# Recognition of a UPF0102 protein by a helical minibinder

The starting design was a 73-residue minibinder that rested three helices against UPF0102 protein HKBW3S34_00748 from Candidatus Hakubella thermalkaliphila.

Target sequence: MDMALSKGARGELLARQFLAQNGYTIIHTNYRCKIGEIDIIALRGETLSFVEVRSRYSSTVCHPLESVDWIKQWKIKRIAELFLSRNGKYGHLKVRFDIVTILQEGQRRTLQHIPDAFR

Starting binder sequence: MDEFMRRLERELGPDFSKILNIILDALMGRPGKPPPSREMRRRSRAFQRAAARGNFRAAVRAMRAVLELHRRQ

The two are predicted to dock like this:
Amino acid sequence: MDMALSKGARGELLARQFLAQNGYTIIHTNYRCKIGEIDIIALRGETLSFVEVRSRYSSTVCHPLESVDWIKQWKIKRIAELFLSRNGKYGHLKVRFDIVTILQEGQRRTLQHIPDAFR
Amino acid sequence: MDEFMRRLERELGPDFSKILNIILDALMGRPGKPPPSREMRRRSRAFQRAAARGNFRAAVRAMRAVLELHRRQ
Repeated sequence: MDMALSKGARGELLARQFLAQNGYTIIHTNYRCKIGEIDIIALRGETLSFVEVRSRYSSTVCHPLESVDWIKQWKIKRIAELFLSRNGKYGHLKVRFDIVTILQEGQRRTLQHIPDAFR
Repeated sequence: MDEFMRRLERELGPDFSKILNIILDALMGRPGKPPPSREMRRRSRAFQRAAARGNFRAAVRAMRAVLELHRRQ
């Protein structure tokens, strides 16, 4: 385990551990290309999930910014298209876009996996 | 919207992804980074509004302004 993790990297590590514990095979973490990056690419059964990890703290409440989310979601879809074009062996799988949210409320941490969060 | 964004991608060429990422950073923030300048946030929100309205020319202008402002750092 990396001893000097930032808060963002800690959130991604927790999300990866959660997914693995729930039967997902982790294909990539921090998949990078010239378009940008996807936090986690994971496989379970016949579903390939492209996962965005979000960390939140109760003192820094981020209101839903739907217009900002669509920009990020569009970028993730473009990266997923590139990934699939380069990795034909996954072409038969159902593609899904998920969000994992890690909310810190004082001393409590709540992890929520939202499968099929956007299309 | 997908065709709108692909059209922007074609128009802005190799800078498109960089500009889009700057806009996302300005609108969503990044942990451990200083907040964006007031002007960067304003230009990034101008892009949001132009794209929401399907106004291609305004969206291109907003993205170019974001790039120009970024380069002044």

The binder gathered around the target helix bearing Val68, Trp70, Ile71 and Trp74, with polar contacts to target Ser67, Lys75, Arg78 and Glu81. Its second helix also reached the target loop at Ile35. Nothing was measured experimentally; all structures and binding effects were computed predictions.

Each variant was made from the template, meaning the best design so far, initially the starting sequence.

## 1. L24V

Binder Leu24, in helix 2, lay against target Ile71, Lys72 and Lys75. In comparison to the template, the binder carrying L24V showed a predicted loss of affinity. Valine kept only the Ile71 contact, probably being too short to reach the lysines.

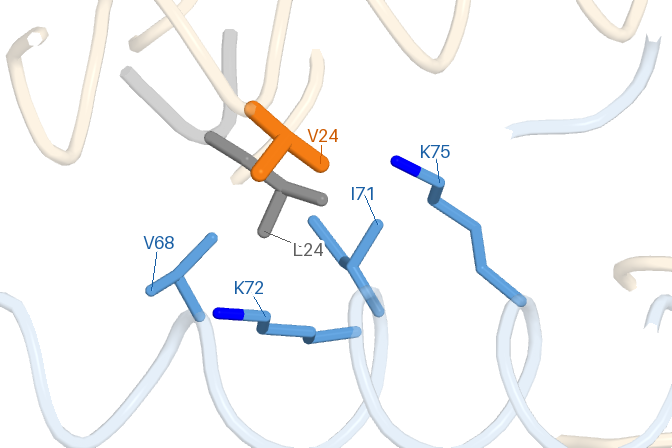
L24V beside target Ile71, Lys72 and Lys75, with the old side chain gray, the new one orange and target residues blue. Only one of the repeated predictions is pictured each time, with dashes for its possible hydrogen bonds; only those that persist from model to model count as bonds in the text.

## 2. D2N and E9Q

In binder helix 1, Asp2 touched and hydrogen-bonded to target Trp74, while Glu9 formed a salt bridge with target Arg78. In the model, D2N with E9Q appeared to leave the binder far worse at binding. No reliable pose emerged. Neutralizing both acids plausibly weakened attraction to this basic stretch of the target.

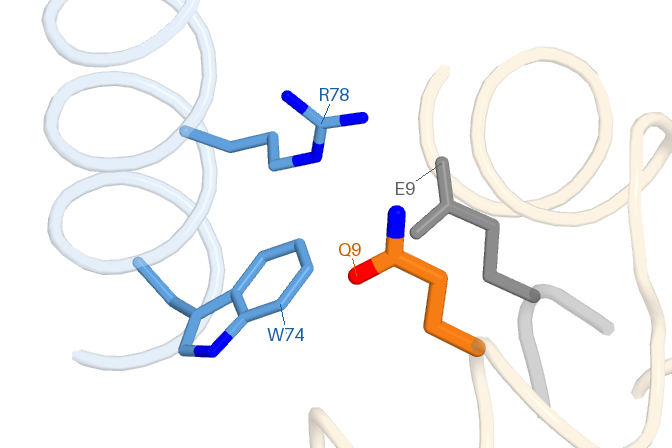
E9Q beside target Trp74 and Arg78.

## 3. L20K and L27P

In binder helix 2, Leu20 contacted target Ile71 and Trp74, and Leu27 met target Val68. Modeling suggested that L20K with L27P greatly loosened binding relative to the template. The variant could not be placed with confidence. Lysine may have brought charge into a nonpolar patch, and proline may have disrupted the helix.

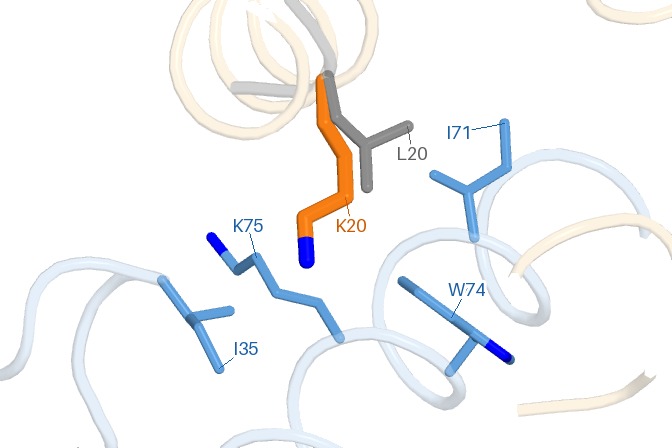
L20K overlaid on the template pose, near target Ile71, Trp74 and Lys75.

## 4. D2E and L27I

Binder Asp2 engaged target Trp74, and Leu27 covered target Val68. The predicted affinity conferred by D2E with L27I trailed that of the template. Glu2 kept the hydrogen bond but lost the packing against Trp74. Ile27 still met Val68, although binder Leu24 lost target Lys72. Either altered shape could have disturbed the fit.

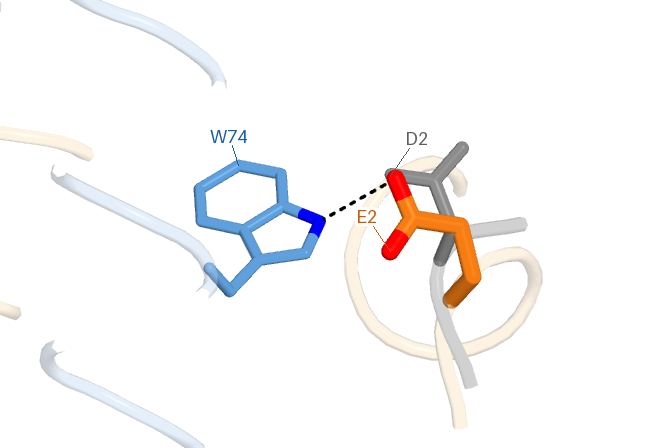
D2E beside target Trp74.

## 5. Q48L and A51E

In binder helix 3, Gln48 hydrogen-bonded to target Ser67, and Ala51 sat against target Trp70. Compared with the template, the binder carrying Q48L and A51E showed a large loss of computed affinity. Its placement was uncertain. Leucine cannot form a side-chain hydrogen bond, and glutamate may have been too large and polar beside Trp70.

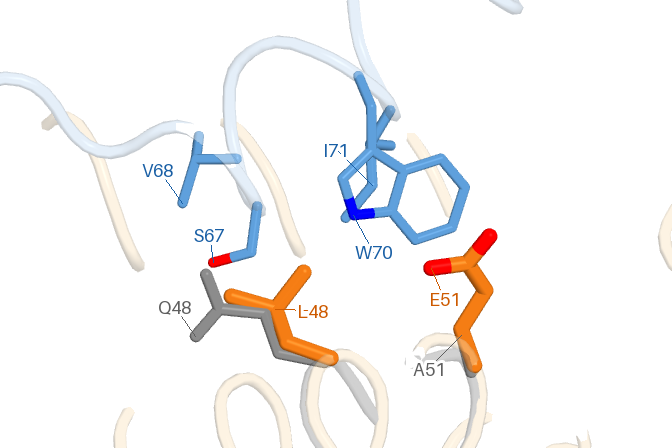
Q48L and A51E overlaid on the template pose, near target Ser67 and Trp70.

## 6. L20A and F47N

Binder Leu20 and Phe47, from helices 2 and 3, converged on target Ile71, with Leu20 also touching Trp74. In the model, L20A with F47N appeared to make binding much poorer. No dependable complex was obtained. Together, the changes probably removed too much nonpolar surface around Ile71.

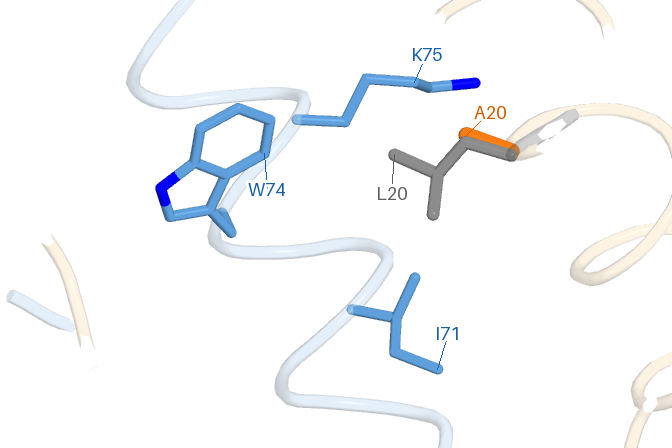
L20A overlaid on the template pose, near target Ile71, Trp74 and Lys75.

## 7. L24N

Binder Leu24 spanned target Ile71, Lys72 and Lys75. Modeling suggested that L24N sharply loosened binding versus the template. The new contacts could not be assigned reliably. Taken with L24V, this implied a need for both reach and hydrophobicity, since lysine offers a long hydrocarbon stem as well as a charge.

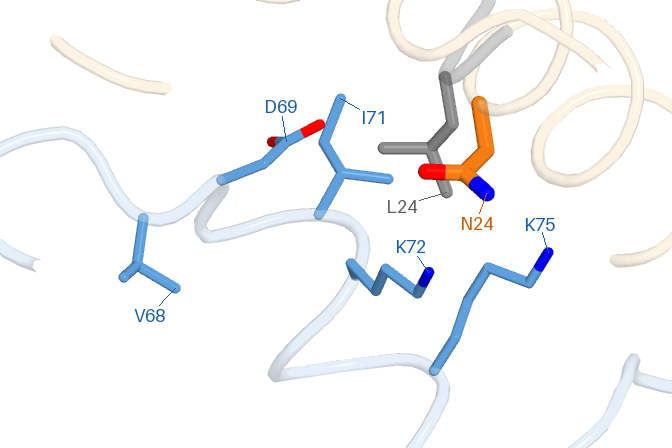
L24N among target Ile71, Lys72 and Lys75.

## 8. L27F

Binder Leu27 rested on target Val68. The predicted affinity conferred by L27F roughly equaled that of the template, and the change was not retained. Phenylalanine preserved the contact, and binder Gln48 gained a hydrogen bond to the backbone of target Ser67. The site seemed to accept extra bulk without rewarding it.

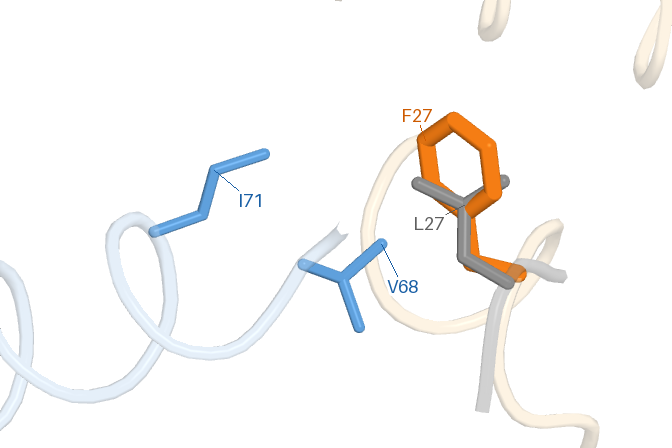
L27F beside target Val68 and Ile71.

## 9. M5E

Binder Met5, in helix 1, lay against target Trp70 and Trp74. In comparison to the template, the binder carrying M5E showed a steep predicted loss of affinity. No convincing bound arrangement was found. A carboxylate was probably a poor substitute for flexible, nonpolar methionine against these aromatic rings.

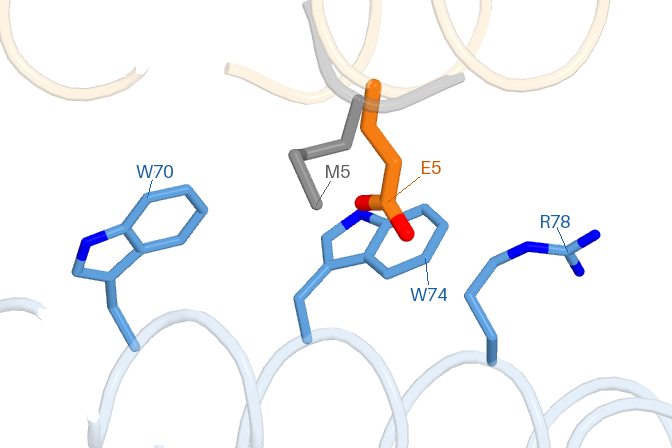
M5E overlaid on the template pose, near target Trp70, Trp74 and Arg78.

## 10. D2F and N21Y

Binder Asp2 hydrogen-bonded to target Trp74, while Asn21, in helix 2, bonded to target Lys75 and the Ile35 backbone. In the model, D2F with N21Y appeared to leave the binder far less able to bind. The pose remained unresolved. The aromatic replacements may have broken these bonds or crowded their partners.

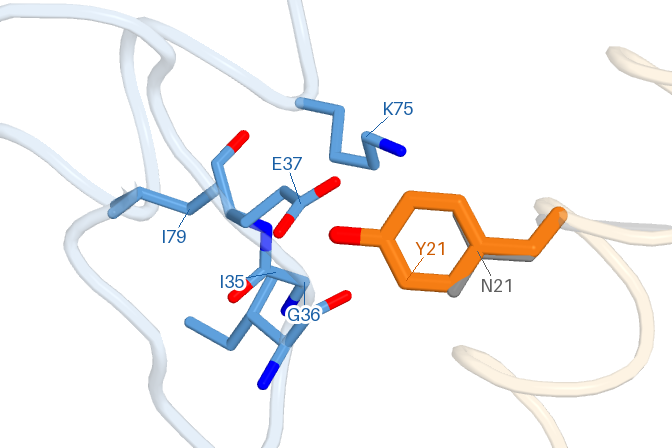
N21Y overlaid on the template pose, near target Ile35, Gly36 and Lys75.

## 11. E9Q and L27I

Binder Glu9 paired with target Arg78, and Leu27 contacted target Val68. The modeled complex suggested that E9Q with L27I loosened binding. Gln9 only grazed target Trp74, and binder Asp2 took over the Arg78 salt bridge. Ile27 retained Val68, but binder Ser17 lost target Ile35 and binder Leu24 lost target Lys72. That Lys72 contact also vanished in variant 4, hinting that β-branched isoleucine disturbed nearby packing, although L27I was not tested alone.

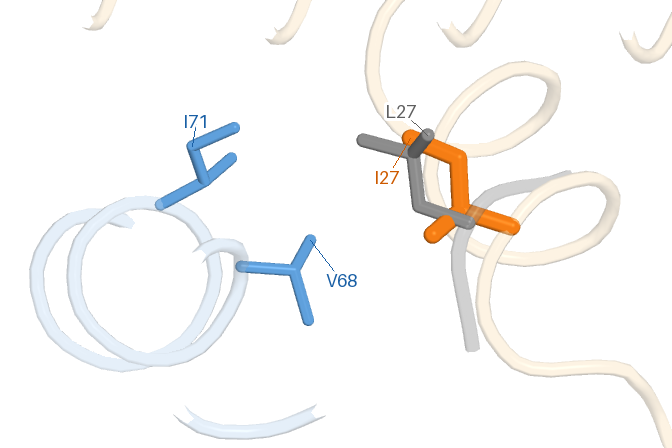
L27I beside target Val68 and Ile71.

## 12. M1F and S17F

Met1, at the binder's N-terminus, touched target Trp70, and Ser17, in helix 2, touched target Ile35. The predicted affinity conferred by M1F with S17F far exceeded that of the template, and this variant became the new template.

Phe1 contacted target Trp70, Ile71 and Trp74, while Phe17 bridged target Ile35 and Trp74. Binder Arg6 also settled against target Arg78. The rings probably covered the hydrophobic surface more completely, though their separate contributions were unknown.

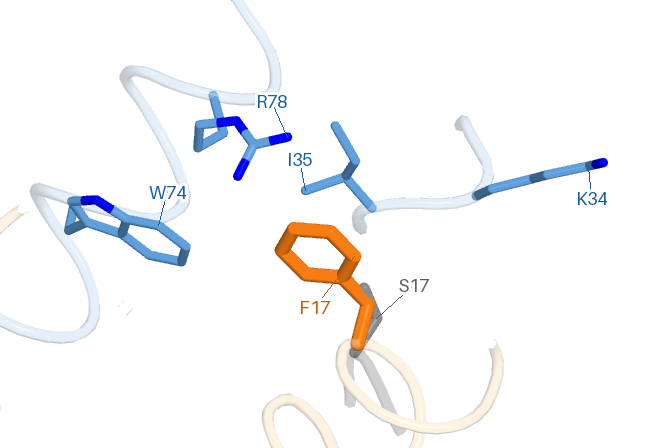
S17F beside target Ile35, Trp74 and Arg78.

## 13. F16L and N21D

In binder helix 2, Phe16 leaned on target Trp74, and Asn21 linked target Lys75 with the Ile35 backbone. Compared with the new template, the binder carrying F16L and N21D showed a large predicted loss of affinity.

Leu16 still met Trp74, and Asp21 formed a salt bridge with Lys75 but lost the backbone bond. Binder Asp2, Arg6 and Leu24 lost packing against target Trp74, Arg78 and Lys75, respectively. The added charge pair apparently could not offset these losses.

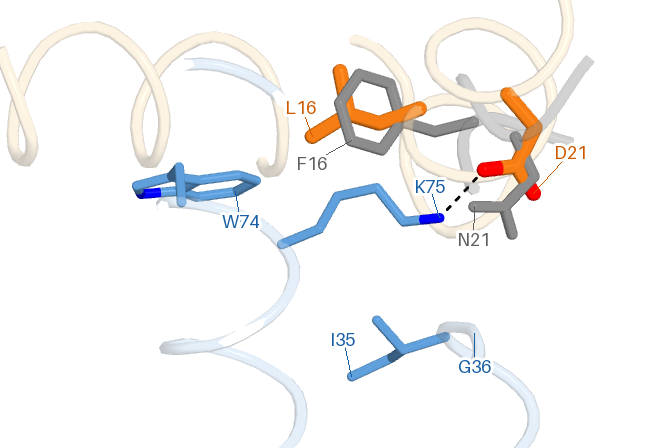
N21D and F16L beside target Ile35, Trp74 and Lys75.

## 14. Q48G

In the template, binder Gln48 hydrogen-bonded to target Ser67 and touched Val68. The modeled complex suggested that Q48G tightened binding, and the change joined the template. Gly48 bonded to Ser67 through its backbone. Binder Met5 gained contact with target Ile71, while Phe1 lost target Trp74. Removing the side chain may have let helix 3 sit closer.

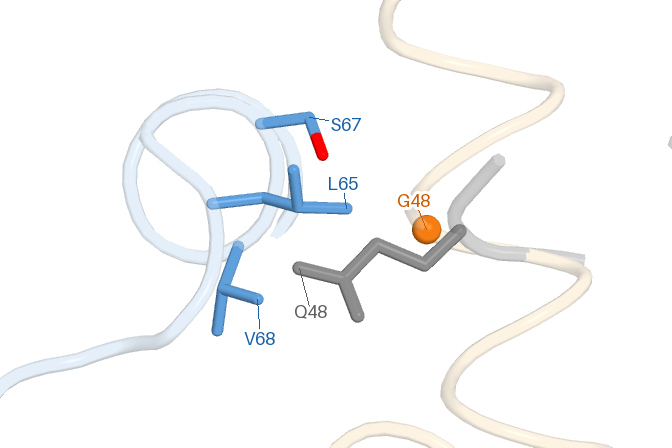
Q48G beside target Leu65, Ser67 and Val68.

## 15. F17E

Binder Phe17 bridged target Ile35 and Trp74. The computed affinity conferred by F17E fell far below that of the template. Glu17 kept Ile35 and formed a salt bridge with target Arg78, but lost Trp74.

Binder Phe1 regained Trp74, while Met5 lost target Ile71. In the binder loop, Arg30 lost its salt bridge to target Glu37, and Pro31 left target Gly8. Aromatic packing at position 17 seemed more valuable than charge pairing.

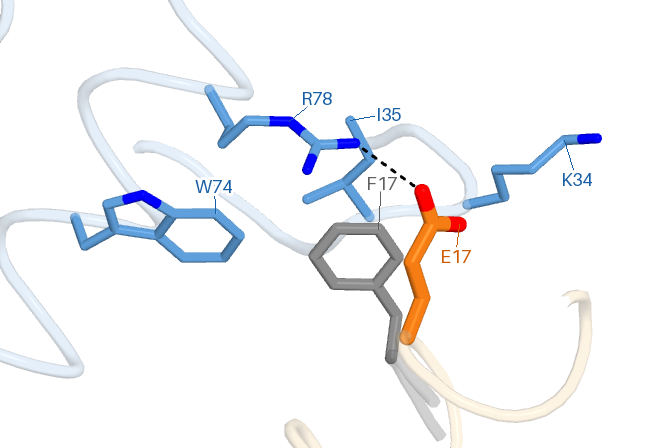
F17E beside target Ile35, Trp74 and Arg78.

## 16. R45L

Binder Arg45, in helix 3, only brushed target Pro64 and Leu65. In comparison to the template, the binder carrying R45L showed essentially unchanged predicted affinity and was not adopted. Leucine rested against Pro64, a contact perhaps too peripheral to matter.

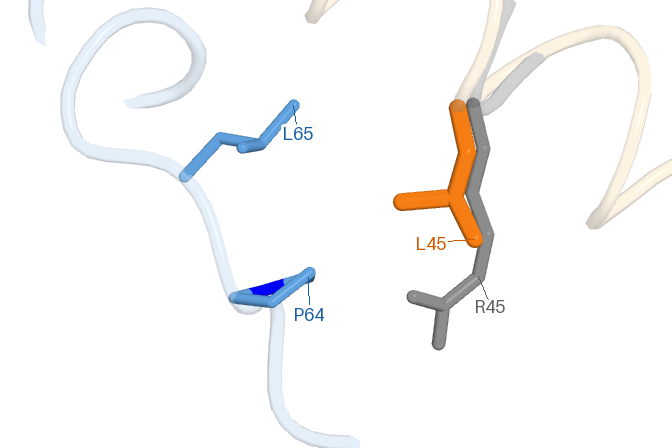
R45L beside target Pro64 and Leu65.

## The resulting design and the target's preferences

The best design carried M1F, S17F and Q48G. It was predicted to bind far better than the starting design, with a confidently modeled interface.

Final binder sequence: FDEFMRRLERELGPDFFKILNIILDALMGRPGKPPPSREMRRRSRAFGRAAARGNFRAAVRAMRAVLELHRRQ

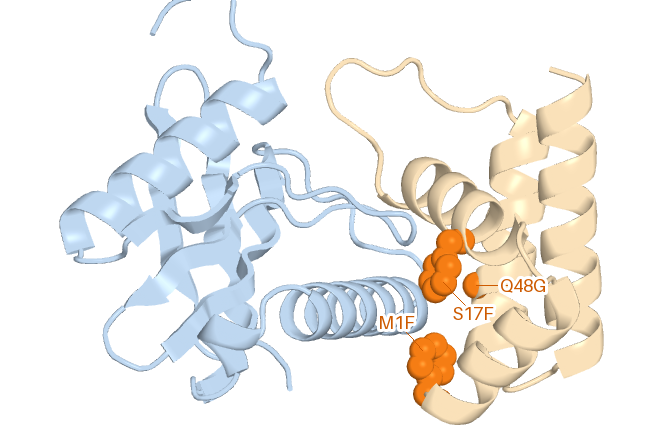
The final complex, with the target pale blue, the binder pale orange and side chains differing from the start as orange spheres.

The predictions favored broad nonpolar coverage of target Trp70, Ile71, Trp74 and Ile35. On the binder, this meant phenylalanines at 1 and 17, methionine at 5 and leucine at 24. Phe16, Leu20, Phe47 and Ala51 completed the patch, though they were changed only in combinations. Position 27 accepted leucine or phenylalanine.

Around this core, the favored binder kept Asp2 against target Trp74, Glu9 opposite target Arg78, and Asn21 between the target's Ile35 backbone and Lys75. Glycine was preferred at 48, beside target Ser67.

The predictions disfavored acidic residues at binder positions 5 and 17, shorter or polar residues at 24 and, less certainly, isoleucine or proline at 27. New salt bridges did not rescue variants that gave up packing or hydrogen bonds.